The target is an SDR family NAD(P)-dependent oxidoreductase from Clostridioides difficile, possibly just one domain of it. The starting binder is a 121-residue nanobody for which no reliable placement on the target is predicted.

Target: MRKVALVVGGGRSLGEYLSKHLAKVGYNVAIADLNEDNAKKVAEEIKTEFGCKSVGYGCNAIDERQVISTVKAIENDFDRIDLLVYNAGVAVSNKLTDFGY

Starting nanobody: DVQLQESGGGSVQAGGSLTLSCTASGLISDIALMGWYRQAPGKERELIATILINGITVYKDSVQGRFIITRDNTGDNTKSTVTLQMNRLKPEDTAVYYCNTLGFSDMKETWGQGTRVTVSS

Computed backbone of the complex, before any changes:
């Protein structure tokens, strides 16, 4: 059974690259982004380029209720989540320690 | 910019092990990820292992459980070193292995020159 990755912020910039990168290594990819259209576009590109399952979701990642609802929808669509990618970059800060790591 | 130096390739019999090393220098604070690709004769280059800046690792199924990517978190803060421990090597693992990085600021990949791994039966 193919593993499933959820990429938060996966509709743009680094998140988009990582979504495609995970598809390259063999994941089906759920893409969550504030911009639902961007998430869906990246998902379609992944399906076309890699031939794997990918679905885009609109989600405001700072809204815990939306995150929970989105995770449930992903589990319904994919049956599993094996990897969560969140805070993949530090584009808005100087160091990862600024995010409590 | 980031500069990459790869090492550790060579020849080994099937069942053996090799460790590849990739050292990044320069603007290493801009690195979002480091990864390993390989290209067998007559085949397309394939991504086999990645380590993200936050420590998450991912592997292609064909190497899962045999290859281990790690980051050296000790020593010189002007360099970033990633190793690929390759165990239980098979003749189909014969390829040129390339290290790469992705930069945050420009979303551009930087590639090493490659190191050859030969696995004989």
């Amino acid at each position: 059974m193919r593993k499933v990755a959820l990429v938060v912020g996966g509709g743009r910039s680094l998140g988009e690259y990582l979504s495609k990168h995970l598809a390259k290594v063999g994941y089906n990819v759920a893409i969550a982004d504030l911009n639902e259209d961007n998430a869906k576009k990246v998902a379609e590109e992944i399906k076309t380029e890699f031939g794997c399952k990918s679905v885009g979701y609109g989600c405001n990642a700072i809204d815990e209720r939306q995150v929970i609802s989105t995770v449930k929808a992903i589990e319904n669509d994919f049956d599993r989540i094996d990897l969560l990618v969140y805070n993949a970059g530090v584009a808005v800060s100087n160091k990862l320690t600024d995010f409590g790591y | 910019d980031v500069q990459l130096q790869e090492s550790g390739g060579g020849s080994v019999q099937a069942g053996g092990s090799l460790t590849l090393s990739c050292t990044a220098s320069g603007l290493i604070s801009d690195i979002a990820l480091m990864g390993w690709y390989r290209q067998a004769p007559g085949k397309e280059r394939e991504l086999i292992a990645t380590i993200l800046i936050n420590g998450i690792t991912v592997y292609k199924d064909s190497v899962q459980g045999r290859f281990i990517i790690t980051r050296d978190n000790t020593g010189d803060n002007t360099k970033s070193t990633v190793t690929l421990q390759m165990n239980r090597l098979k003749p189909e693992d014969t390829a040129v292995y390339y290290c790469n990085t992705l930069g945050f600021s420009d979303m551009k990949e930087t590639w090493g020159q490659g190191t050859r791994v030969t696995v004989s039966s």

Nothing here is measured: structures are predicted, and every effect rests on a computed score for the interface. Residues are numbered sequentially, without an antibody scheme. Replacements are always in the binder, and each round builds on the best design so far, called the reference.

## Round 1

Problem: With no settled pose, CDR3's L102 has no known partners. What does L102F do?

Solution: It ranks far better and becomes the reference. F102 lies against target helix residues L14 and Y17, where a broad aromatic ring probably covers exposed hydrophobic surface and anchors the binder.

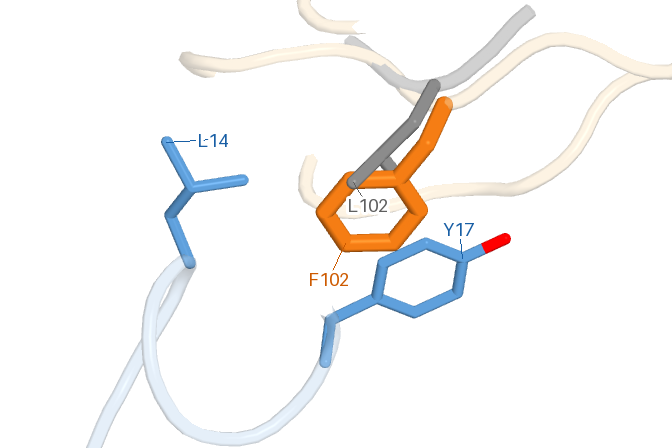
L102F beside target L14 and Y17, with the old side chain gray, the new one orange and target residues blue. In every panel, a dashed line is a polar contact in that particular model; some don't hold up in repeat predictions, and the text doesn't count them.

## Round 2

Problem: CDR2's N54 has no steady partner, while in CDR3, N100 grazes target Y17 and M107 rests on target S13. How does N54F/N100W/M107L fare?

Solution: The modelled interaction gets much weaker, and the pose becomes uncertain. Tryptophan may crowd the helix, but the three effects cannot be separated.

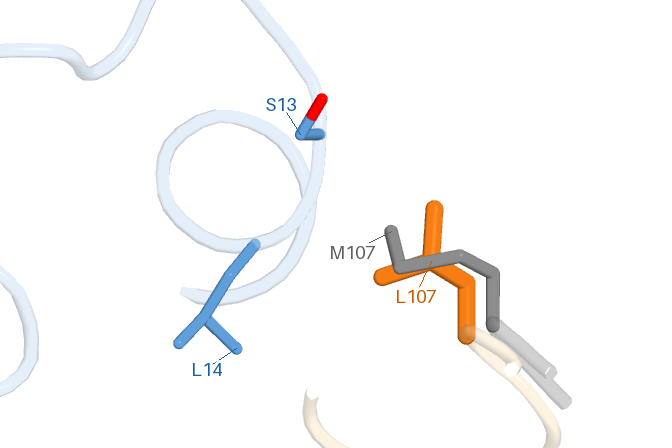
M107L near target S13 and L14.

## Round 3

Problem: CDR1's L33 sits against target Y17 and H21, and the binder's N54 is free. What follows from L33I/N54V?

Solution: The variant is far inferior by the score and has no dependable placement. Both new side chains branch close to the backbone, and either might distort its loop.

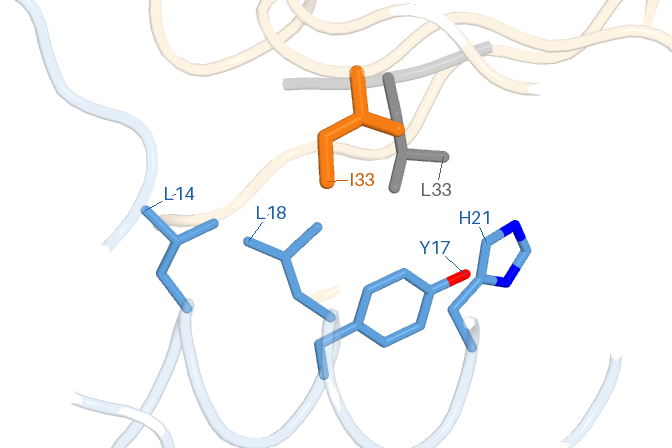
L33I with target L14, Y17, L18 and H21.

## Round 4

Problem: CDR1's A32 touches target L14, and CDR2's I53 brushes target A88. What about A32V/I53S?

Solution: The pair is expected to enhance affinity and is carried forward. V32 stays on L14, S53 has no steady partner, and the binder's V58 gains target V25. Valine may fill the space better, or serine may remove poorly buried hydrophobic surface.

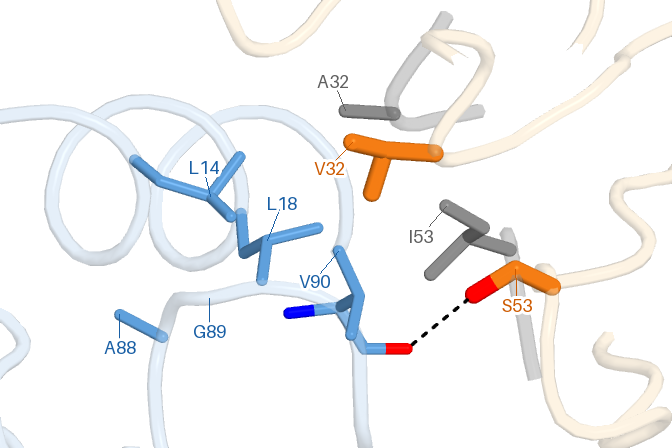
A32V/I53S near target L14, L18 and A88 to V90.

## Round 5

Problem: CDR2's Y59 skims target V25, and F102 covers target L14 and Y17. CDR3's E109 lies against Y17 and hydrogen-bonds to it. Where does Y59K/F102L/E109P rank?

Solution: It ranks far worse, with no settled pose. Undoing round 1 is a likely contributor, though proline also cannot supply glutamate's hydrogen bond.

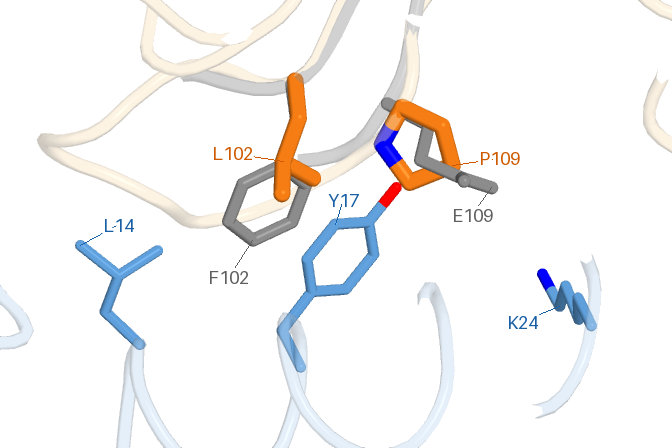
F102L/E109P, overlaid on the reference pose, with target L14, Y17 and K24.

## Round 6

Problem: CDR2's I56 touches S93 on a target strand. Does I56V, one carbon smaller, matter?

Solution: The score is essentially unchanged, and I56 stays. Valine meets target V90 instead, suggesting that this loop has alternative resting places.

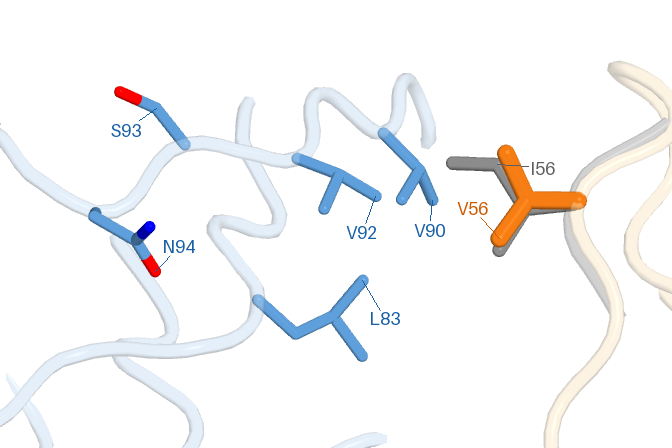
I56V near target L83, V90 and V92 to N94.

## Round 7

Problem: CDR2's T50 nestles against target H21 and hydrogen-bonds to it, while F102 covers target L14 and Y17. What does T50N/F102V bring?

Solution: It is expected to reduce affinity sharply, and no reliable pose remains. Valine probably covers too little of the helix, and asparagine may miss threonine's bonding geometry. Their shares are unknown.

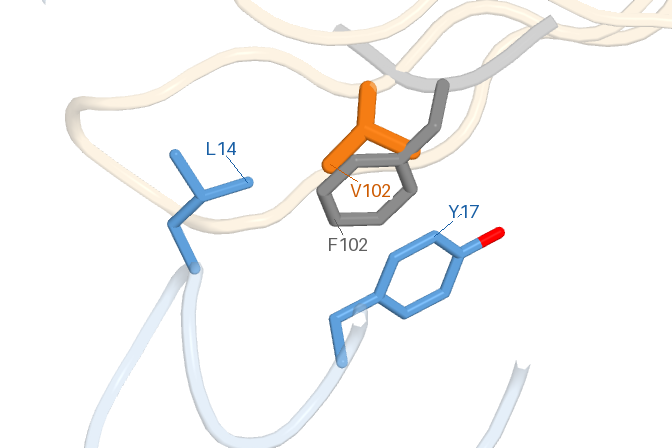
F102V beside target L14 and Y17.

## Round 8

Problem: E109 offers target Y17 both a contact surface and a hydrogen bond. What happens with E109I alone?

Solution: The modelled interaction gets much weaker, leaving the placement uncertain. Isoleucine cannot accept a bond from the tyrosine hydroxyl, so this site probably needs glutamate's polarity and reach.

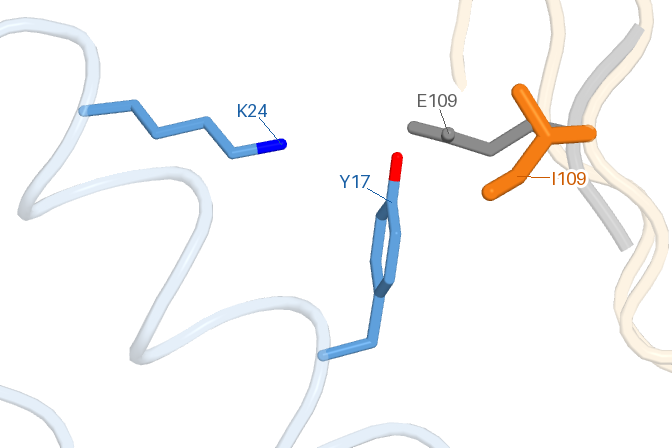
E109I, overlaid on the reference pose, with target Y17 and K24.

## Round 9

Problem: T50 touches and hydrogen-bonds to target H21. How does the larger, nonpolar T50L compare?

Solution: It is far inferior by the score, with no trustworthy pose. Leucine lacks the hydroxyl and adds bulk, so a small polar residue seems best suited to this histidine.

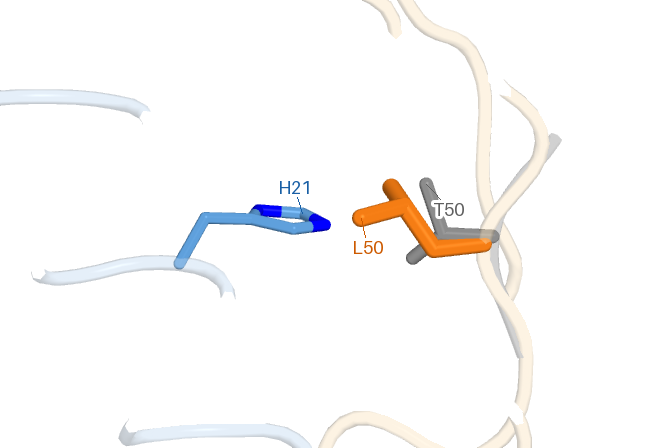
T50L, overlaid on the reference pose, with target H21.

## Round 10

Problem: CDR3's F104 leans on target L14. What is the effect of F104S?

Solution: The design ranks better and becomes the reference. S104 only grazes L14, while the binder's N54 gains a hydrogen bond to the backbone of target V90. Removing the ring may let the neighbouring loops settle more comfortably.

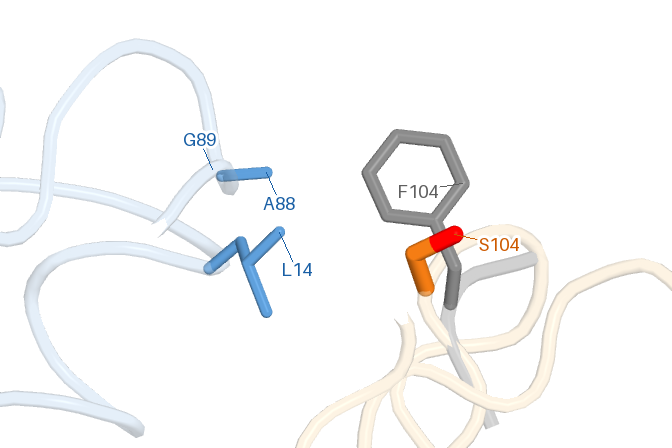
F104S near target L14, A88 and G89.

## Round 11

Problem: I56 now rests on target V90 and V92. What does I56V do in this setting?

Solution: It ranks about level, so the reference stands. Valine makes only faint contact with target L83, suggesting that isoleucine's contacts contribute little.

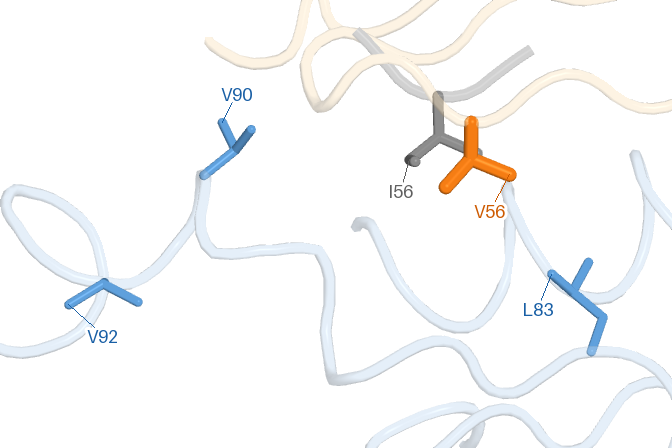
I56V with target L83, V90 and V92.

## Round 12

Problem: V32 touches target L14. CDR2's L52 and N54 both touch target V90, with N54 bonding to its backbone. How does V32I/L52I/N54V fare?

Solution: This set is expected to reduce affinity. I32 adds target A88, I52 keeps V90, and the binder's L33 gains target L18. V54 loses its contacts, and I56 leaves target V92. These mixed changes identify no single cause.

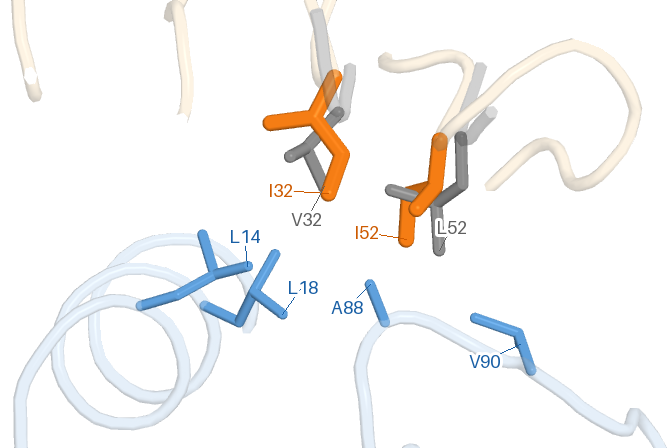
V32I/L52I near target L14, L18, A88 and V90.

## Round 13

Problem: CDR1's I28 has no steady target contact. Does I28V register?

Solution: Predicted affinity hardly moves, and I28 stays. Valine also has no steady partner, which probably explains the tolerance.

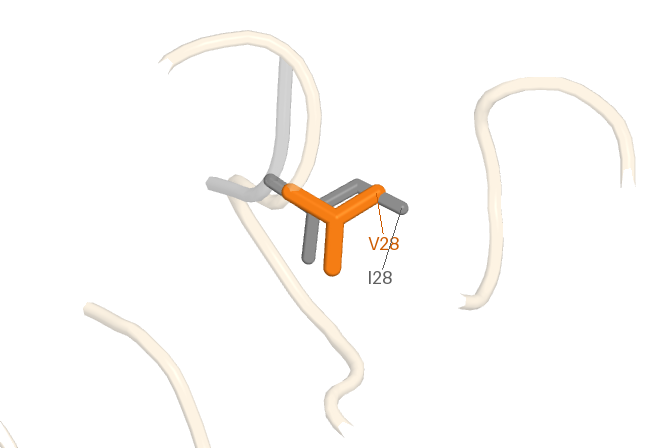
I28V, with no target residue close enough to draw.

## Round 14

Problem: CDR2's T57 likewise lacks a steady partner. What about T57P?

Solution: The modelled interaction gets weaker. P57 makes no steady contact either, but N54 loses its bond and contact with target V90, while L33 gains target L18. Proline restricts the backbone and may reshape CDR2 unfavourably.

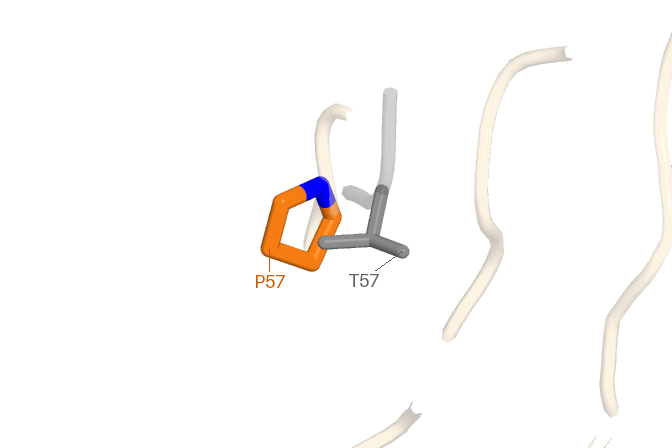
T57P, with no target residue close enough to draw.

## Round 15

Problem: CDR1's I31 and CDR3's D106 have no steady partners, while N54 touches target V90 and bonds to its backbone. What does I31L/N54G/D106S do?

Solution: It is superior by the score and is carried forward. None of the new residues steadily touches the target. L52 and I56 leave target V90, and I56 also trades V92 for A91. These contacts do not explain the gain, though glycine might relax the loop. The bond to V90 appears dispensable.

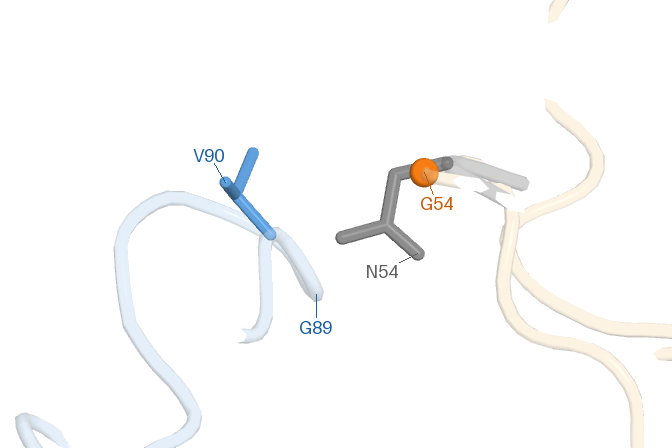
N54G near target G89 and V90.

## Round 16

Problem: I56 now sits on target A91. How does I56V compare here?

Solution: The two rank about equally, and isoleucine remains. Valine keeps the A91 contact, so the extra carbon seems unimportant.

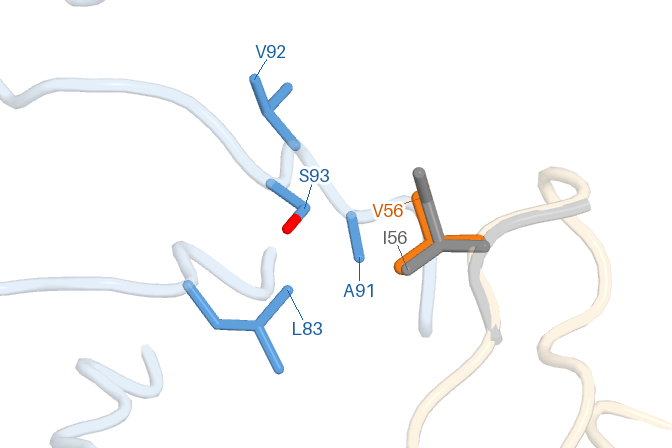
I56V near target L83 and A91 to S93.

## Round 17

Problem: N100 brushes target Y17 and H21, S104 grazes target L14, and E109 touches and bonds to Y17. What comes of three aromatics, N100Y/S104Y/E109F?

Solution: The variant ranks far worse and cannot be placed reliably. Losing glutamate may suffice, as round 8 suggests, but the rings could also crowd the helix.

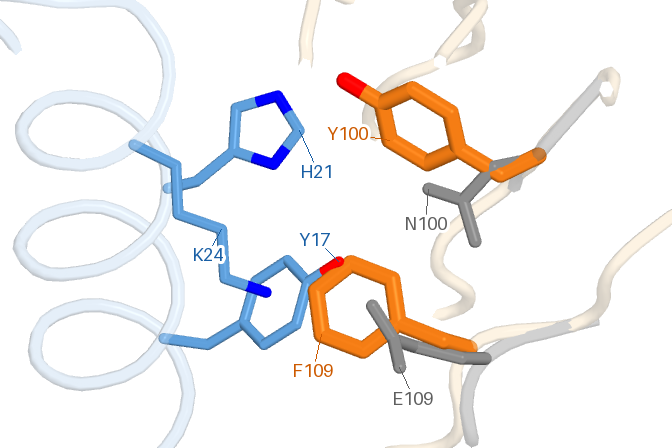
E109F/N100Y, overlaid on the reference pose, with target Y17, H21 and K24.

## Round 18

Problem: V32 touches target L14. What does the much larger V32W do?

Solution: It is expected to reduce affinity. W32 reaches target L14, Y17, L18 and A88, and hydrogen-bonds to the A88 backbone. However, E109 no longer lies against Y17, while L33 gains that contact. The bulky ring probably disturbs a better arrangement around the tyrosine.

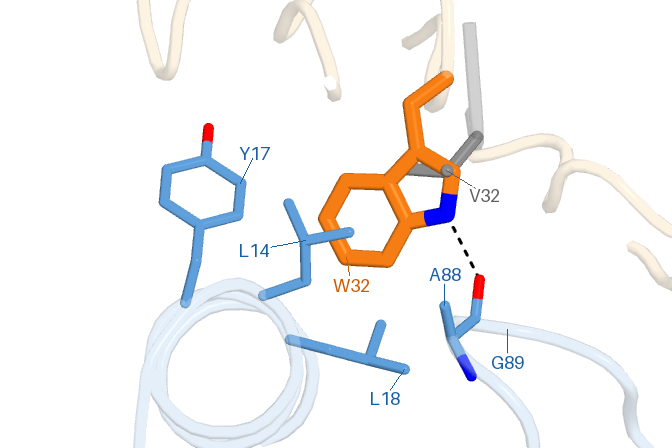
V32W among target L14, Y17, L18, A88 and G89.

## Round 19

Problem: I56 rests on target A91, and M107 on target S13 and L14. How does I56F/M107F fare?

Solution: It is far inferior by the score. F56 moves to target L83, V90 and V92, while F107 keeps S13 but loses L14. Flexible methionine may fit the helix better than a rigid ring, though either replacement could be responsible.

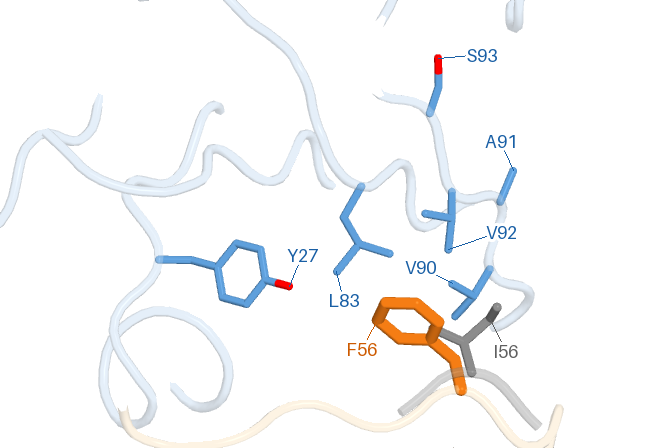
I56F near target Y27, L83 and V90 to S93.

## What the target wants

The best design comes from round 15 and carries I31L/A32V/I53S/N54G/L102F/F104S/D106S. It ranks far better than the start, with a confidently predicted interface.

Final nanobody: DVQLQESGGGSVQAGGSLTLSCTASGLISDLVLMGWYRQAPGKERELIATILSGGITVYKDSVQGRFIITRDNTGDNTKSTVTLQMNRLKPEDTAVYYCNTFGSSSMKETWGQGTRVTVSS

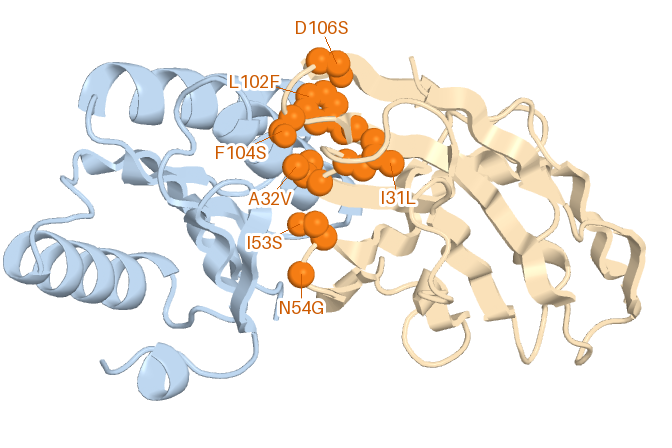
The final complex, with the target pale blue, the binder pale orange and side chains that differ from the start as orange spheres.

The predictions favor a binder that follows the target helix from L14 to V25, pairing hydrophobic cover with well-placed polar groups. The clearest preferences are aromatic F102 over target L14 and Y17, a long polar E109 bonding to Y17, and a small hydroxyl-bearing T50 bonding to H21.

Around these, the binder's V32 meets target L14, L33 meets H21, M107 meets S13 and L14, and V58 meets L22, V25 and Y27. The framework also takes part, though these positions go untested: L47 lies against target H21, K24 and V25, while Y37 bonds to K24 and K60 to its backbone.

Serine is favored over phenylalanine at binder position 104, and isoleucine or valine serves equally at 28 and 56. The predictions argue against leucine at 102, hydrophobic replacements at 50 or 109, tryptophan at 32 and proline at 57. Against this target they favor preserving the fit around Y17 and H21 over simply adding contacts.